Student: We have a target and a nanobody to start from.

The target is a VbhA domain-containing antitoxin from Hyphomicrobiales: MDQDRPDRSPKAIAKRQKAADQARAANIRAGYTHDPFLEEVTARYVAGEISREEMQDLLIRKFSRT

The starting nanobody is: QVQLVESGGGLVQAGGSLRLSCAASGRTGNIFIMGWFRQAPGKEREIVGAIILSNGKTYYADSVRGRVTISRDYAQNTVYLQMNSLKPEDTAVYYCAALVVYPTDDPILLGSKTYWGQGTQVTVSS

Where do they meet?

Tutor: Mostly on the target's helices. The binder's CDR3 loop reaches target Ala20, Asn27 and Tyr45, while CDR1 and framework residues help cover target Leu59, Ile60 and Phe63. Numbering is sequential along each chain, not by an antibody scheme. Nothing here is assayed, so every structure and binding effect is a model's prediction.

Student: Binder Pro107 rests on target Tyr45 and Arg52. Does changing Pro107 to Gly weaken or strengthen the association?

Tutor: The prediction is that it strengthens it. Gly107 only grazes target Arg52 and Met55, but binder Asp106 gains a backbone hydrogen bond to target Tyr45, and binder Tyr102 and Leu110 add packing. Flexibility probably lets the loop settle better. This becomes the best design so far.

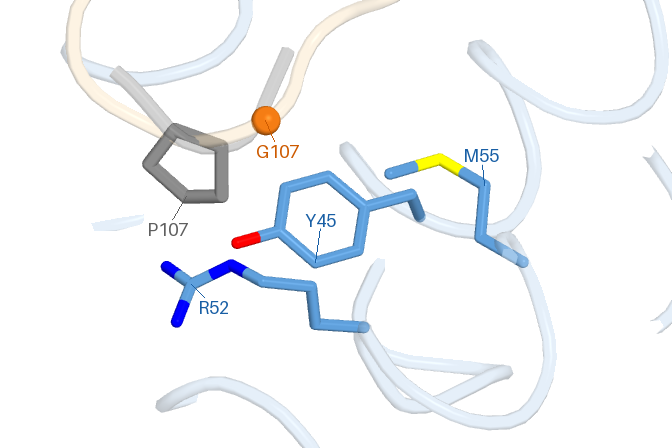
Pro107 to Gly near target Tyr45, Arg52 and Met55, with the old side chain gray, the new orange and the target blue. The close-ups each come from a single predicted structure, whose polar contacts are dashed; only those that persist from model to model count as bonds in the text.

Student: Binder Pro103 has no steady partner, Leu110 lies against target Ala20, Ala23, Arg24, Glu39 and Thr42, and Ser112 brushes the target around Leu38. Is binding worse or better with Pro103 to Phe, Leu110 to Thr and Ser112 to His?

Tutor: Much better, by prediction, and all three stay. Phe103 packs against target Arg52 and Met55. Thr110 trades the packing for a backbone hydrogen bond to target Asn27. His112 hydrogen-bonds to target Asp35 and meets Phe37, Leu59 and Lys62. The new rings plausibly outweigh losses that include a salt bridge from binder Lys57, though credit can't be divided.

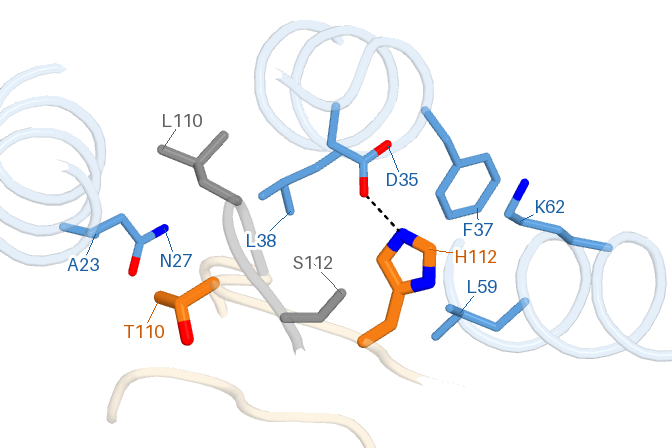
Leu110 to Thr and Ser112 to His, with target Asn27, Asp35, Phe37, Leu59 and Lys62.

Student: Binder Gly107 skims target Tyr45, Arg52 and Met55, Ile108 covers Ala19, Ala20 and Tyr45, and Thr114 touches Phe63. Tell me what Gly107 to Phe, Ile108 to Val and Thr114 to Trp do to affinity.

Tutor: They sharply lower predicted affinity and are dropped. No reliable pose emerges. The added rings may crowd the interface, but that is a guess.

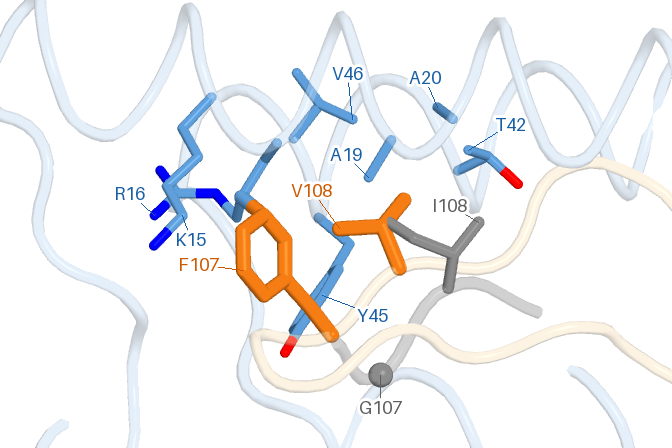
Ile108 to Val and Gly107 to Phe, with target Ala19, Ala20 and Tyr45.

Student: Binder Asp106 touches target Ala19. Is the binder improved by Asp106 to Glu?

Tutor: It appears not; predicted binding hardly moves, so Asp stays. Glu keeps the same charge and partner, and its extra length seems to gain nothing.

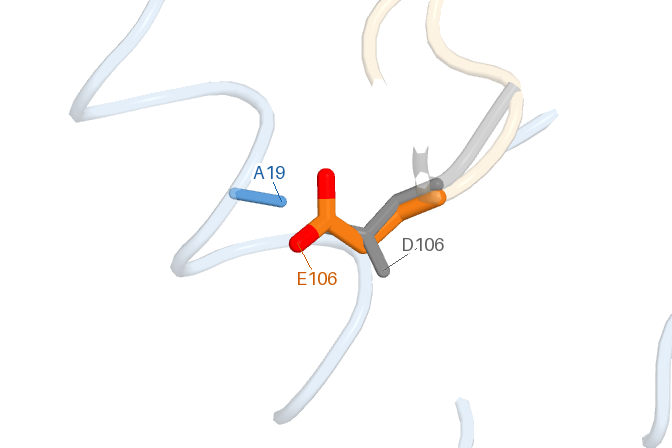
Asp106 to Glu beside target Ala19.

Student: Binder Phe32 lies on target Gln56, Leu59 and Ile60, Leu99 on Leu59 and Phe63, and Thr104 just reaches Ala23. With Phe32 to Tyr, Leu99 to Lys and Thr104 to Asn, would binding remain the same?

Tutor: Yes, roughly, in the model, so none is adopted. Tyr32 hydrogen-bonds to target Gln56 but leaves Ile60, Lys99 keeps only Phe63, and Asn104 stays peripheral. Gains and losses may cancel.

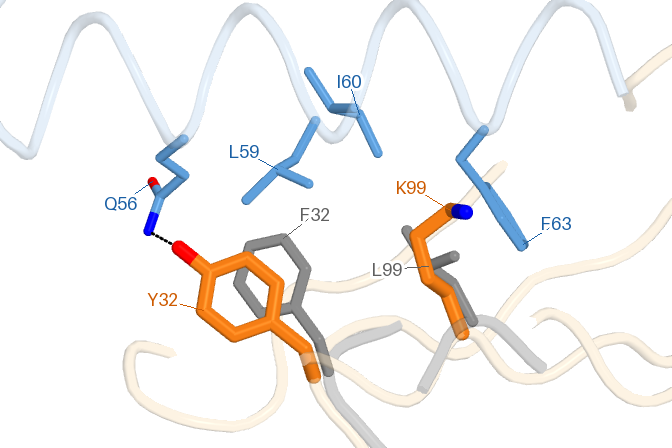
Phe32 to Tyr and Leu99 to Lys, with target Gln56, Leu59, Ile60 and Phe63.

Student: Binder Ile33 touches target Ile60 and Phe63, Phe103 touches Arg52 and Met55, and Asp106 touches Ala19. Do Ile33 to Val, Phe103 to Tyr and Asp106 to Lys weaken or strengthen the association?

Tutor: They strengthen it in the prediction, making this the best design so far. Val33 keeps only target Phe63, and the other two keep their partners. Binder Ile108 gains target Ala23, and binder Leu109 gains Met55. CDR3 may sit more snugly, but no single change can claim that.

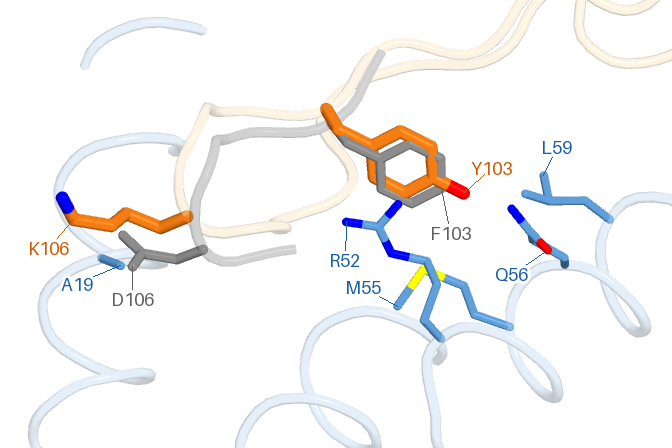
Phe103 to Tyr and Asp106 to Lys, with target Ala19, Arg52 and Met55.

Student: Binder Phe32 now covers target Gln56 and Ile60, Ile108 covers Ala19, Ala20, Ala23 and Tyr45, and Thr110's backbone bonds to Asn27. Is binding worse or better with Phe32 to Val, Ile108 to Gln and Thr110 to Asn?

Tutor: Far worse, the model suggests, with no dependable pose, so we keep none. Polar glutamine probably suits the target's alanine patch poorly, and valine offers less surface than a ring.

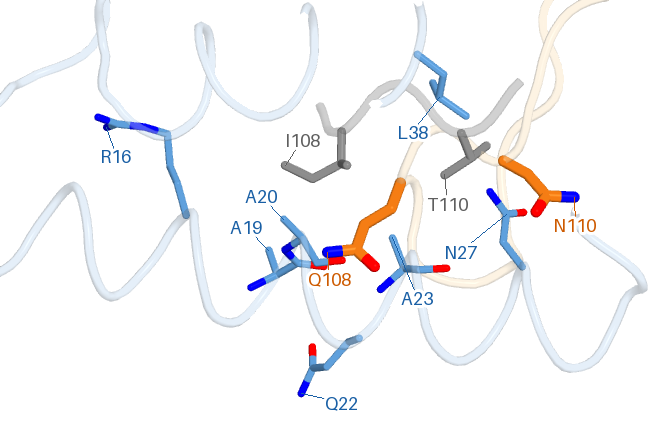
Ile108 to Gln and Thr110 to Asn, laid onto the earlier pose, with target Ala19, Ala20, Ala23 and Asn27.

Student: Binder Ile52 shares target Ile60 with Phe32, and Thr114 touches Phe63. What do Phe32 to Tyr, Ile52 to Trp and Thr114 to Ser do to affinity?

Tutor: Predicted affinity falls steeply, the placement is uncertain, and the mutant is discarded. Tyr32 was tolerated in other company, so bulky Trp52 or the loss of Thr114's methyl seems more suspect.

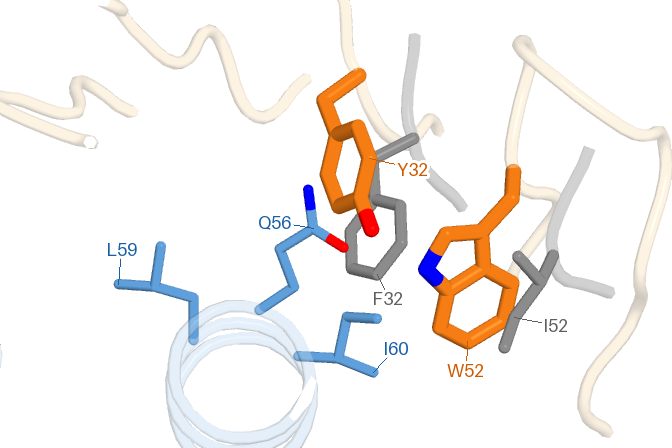
Phe32 to Tyr and Ile52 to Trp, with target Gln56, Leu59 and Ile60.

Student: Binder Gly35 grazes target Phe63, Ile108 sits on the alanine patch, and His112 bonds to target Asp35. Is the binder improved by Gly35 to Ile, Ile108 to Leu and His112 to Tyr?

Tutor: It appears not; computed binding worsens greatly, without a credible pose, so these go too. Ile35 may crowd target Phe63, and tyrosine may be too long for histidine's niche.

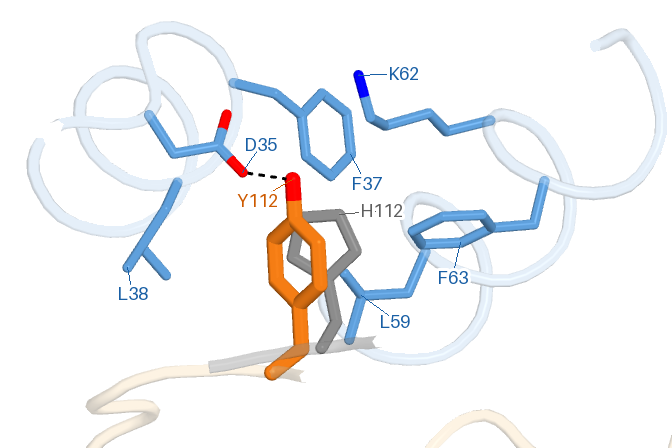
His112 to Tyr, with target Asp35, Phe37, Leu59 and Lys62.

Student: Binder Phe32 touches target Gln56 and Ile60, while Val33 and Gly35 face Phe63. With Phe32 to Leu, Val33 to Trp and Gly35 to Ile, would binding remain the same?

Tutor: No, it is expected to decrease greatly, and nothing carries forward. The model can't settle on a pose. Two larger side chains may leave target Phe63 no room.

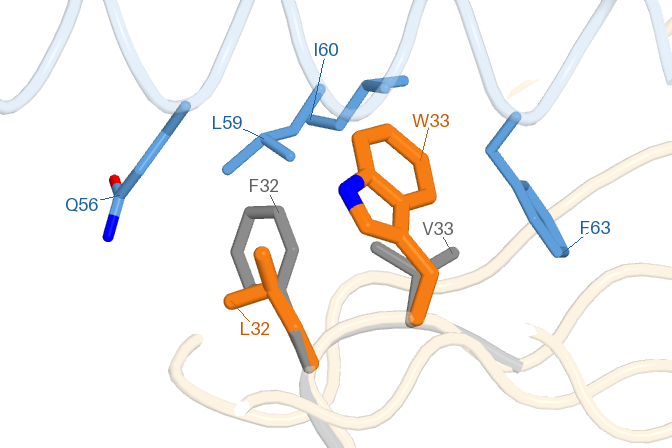
Val33 to Trp and Phe32 to Leu, laid onto the earlier pose, with target Gln56, Leu59, Ile60 and Phe63.

Student: Binder Thr114 leans on target Phe63. Does Thr114 to Phe alone weaken or strengthen the association?

Tutor: It weakens the modelled association, so Thr stays. The ring reaches target Lys62, Phe63 and Thr66, but binder Leu109 and His112 lose target Leu59, and binder Ile108 loses Ala23. A local gain seems to displace the loop.

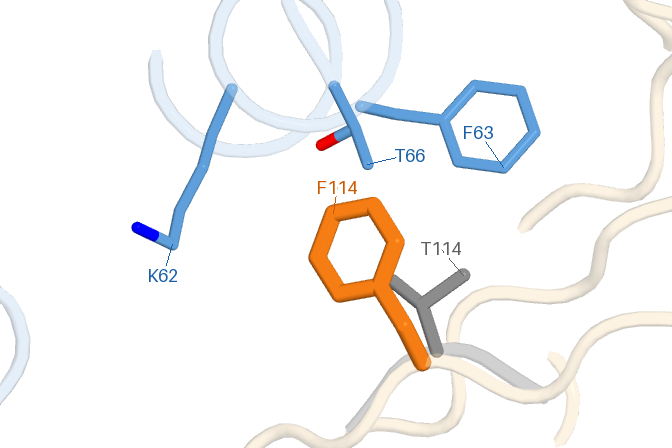
Thr114 to Phe, with target Lys62, Phe63 and Thr66.

Student: Binder Ala98 brushes target Phe63, Leu99 touches Leu59 and Phe63, and Tyr103 touches Arg52 and Met55. Is binding worse or better with Ala98 to Leu, Leu99 to Val and Tyr103 to Thr?

Tutor: Much worse, most likely; no trustworthy pose is predicted, and we set it aside. The shorter side chains may miss the helix, while Leu98 could disturb the loop's base.

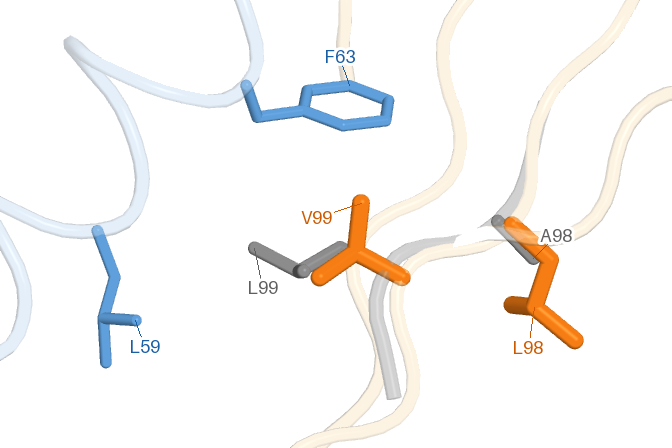
Leu99 to Val and Ala98 to Leu, laid onto the earlier pose, with target Leu59 and Phe63.

Student: Binder Phe32 rests on target Gln56 and Ile60. Tell me what Phe32 to Trp does to affinity.

Tutor: It lowers predicted affinity considerably, so Phe stays. Trp32 adds target Leu59, yet binder Ile108 loses Ala23 and binder Leu109 loses Met55. The larger ring may shift the binder, though these contacts hardly explain so large a drop.

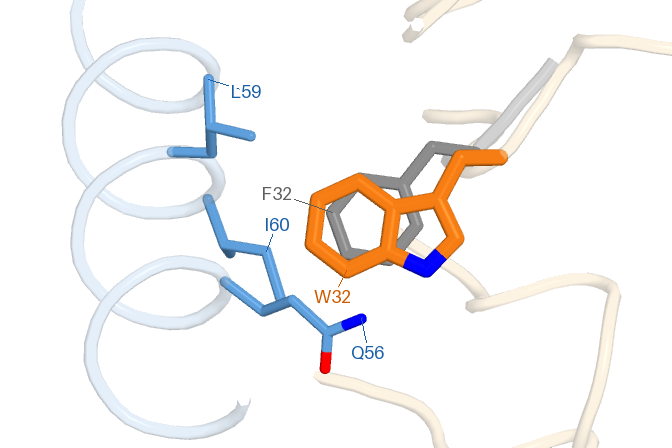
Phe32 to Trp, with target Gln56, Leu59 and Ile60.

Student: Binder Ala50 grazes target Phe63, Ile108 covers the alanines and Tyr45, and His112 touches Asp35, Phe37, Leu59 and Lys62. Is the binder improved by Ala50 to Phe, Ile108 to Leu and His112 to Met?

Tutor: It appears not; predicted binding is far worse, and none is kept. Phe50 finds target Ile60, but Leu108 misses Ala23, and Met112 loses Lys62 and the hydrogen bond to Asp35. That missing bond may be part of the cost.

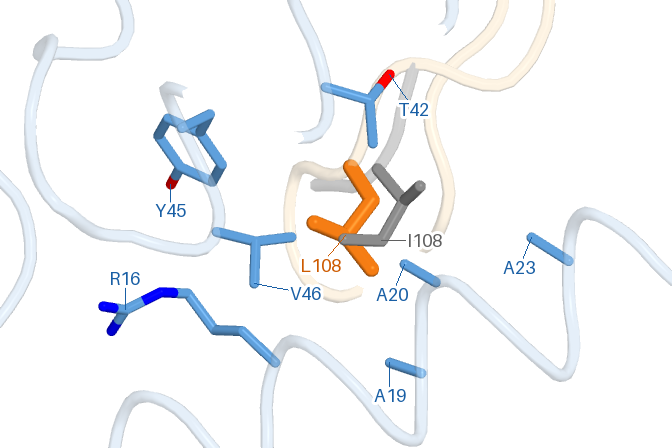
Ile108 to Leu, with target Ala19, Ala20, Ala23 and Tyr45.

Student: Binder Leu109 nestles against target Leu38, Met55 and Leu59, with a backbone bond to Thr42. Thr110 bonds to target Asn27, and Gly111 skims Leu38. With Leu109 to Phe, Thr110 to Phe and Gly111 to Tyr, would binding remain the same?

Tutor: No, computed binding would drop a long way, so we leave these out. Phe110 packs widely and Tyr111 reaches target Asn27 and Tyr32, but both backbone bonds vanish and Phe109 misses target Leu38. Three rings probably keep the backbone from lying close.

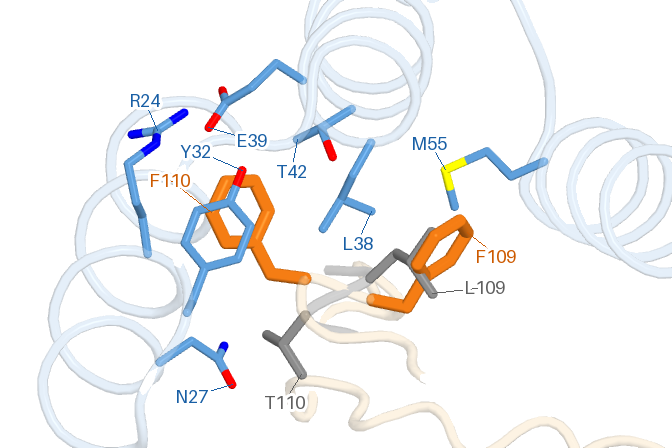
Leu109 to Phe and Thr110 to Phe, with target Asn27, Leu38, Thr42 and Met55.

Student: Binder Met34 only brushes target Phe63. Does Met34 to Ile weaken or strengthen the association?

Tutor: Neither, by prediction, and Met stays. Ile34 has no steady partner; this side chain probably faces the nanobody's core.

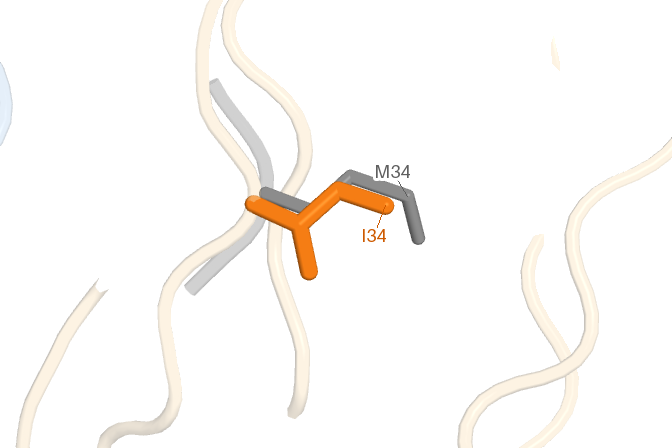
Met34 to Ile, with no target residue close enough to draw.

Student: Binder Ala97 touches target Phe63, Gly35 grazes it, and Gly107 skims Tyr45 and Arg52. Is binding worse or better with Gly35 to Leu, Ala97 to Ile and Gly107 to Phe?

Tutor: Predicted to be far worse, with no convincing pose, so they are dropped. All three add bulk where smallness may be what lets the surfaces meet.

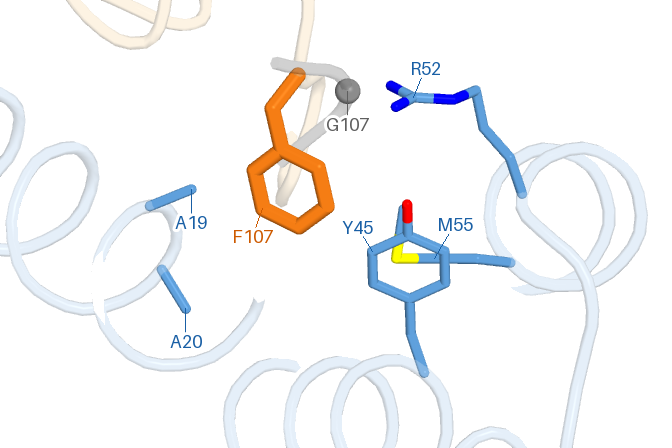
Gly107 to Phe, with target Tyr45, Arg52 and Met55.

Student: Binder Ile52 touches target Ile60, Thr104 just reaches Ala23, and Leu109 sits among Leu38, Met55 and Leu59. What do Ile52 to Thr, Thr104 to Asn and Leu109 to Glu do to affinity?

Tutor: They greatly lower expected affinity and leave the pose unresolved, so none stays. Asn104 was tolerated earlier; a charge buried in Leu109's greasy pocket is a likelier cause, though Thr52 may contribute.

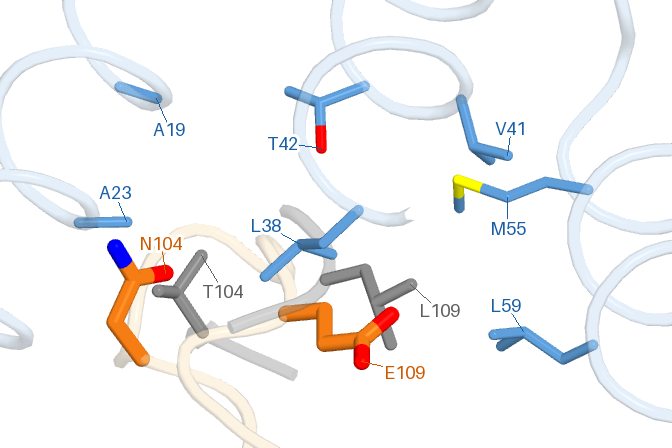
Leu109 to Glu and Thr104 to Asn, with target Ala23, Leu38, Met55 and Leu59.

Student: Which design comes out best overall?

Tutor: The one carrying Val33, Tyr103, Lys106, Gly107, Thr110 and His112. It has a confidently modelled interface and is predicted to bind far better than the start.

Its sequence is: QVQLVESGGGLVQAGGSLRLSCAASGRTGNIFVMGWFRQAPGKEREIVGAIILSNGKTYYADSVRGRVTISRDYAQNTVYLQMNSLKPEDTAVYYCAALVVYYTDKGILTGHKTYWGQGTQVTVSS

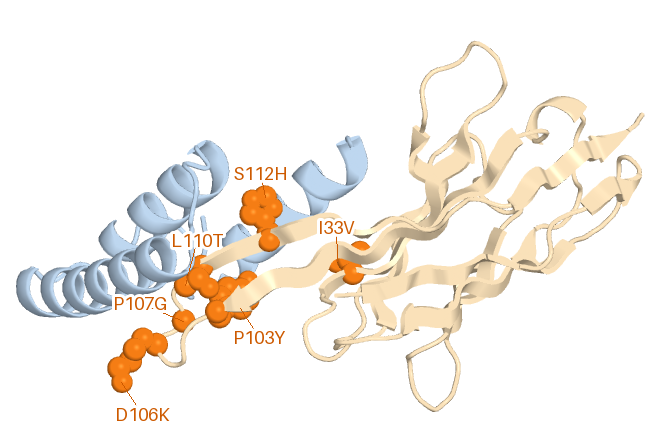
The final complex, target pale blue and binder pale orange, with side chains that differ from the start as orange spheres.

Student: So what does this target want from a binder?

Tutor: The predictions favor a closely fitted CDR3. That means binder Ile108 on the target's alanine patch, Leu109 in the hydrophobic pocket, an aromatic at 103 against target Arg52 and Met55, and His112 beside target Asp35. They also favor a flexible Gly107 and backbone hydrogen bonds from binder 109 and 110 to target Thr42 and Asn27.

Around target Phe63, they favor modest side chains at binder 33, 35, 97 and 114, with Phe32 covering target Ile60. Binder 34 and 106 look more forgiving. Avoid Trp32 and Phe114, each unfavorable alone. From the combined changes, more tentatively, avoid polar residues at 108 and 109, and bulk that gains contacts at the expense of the loop's fit.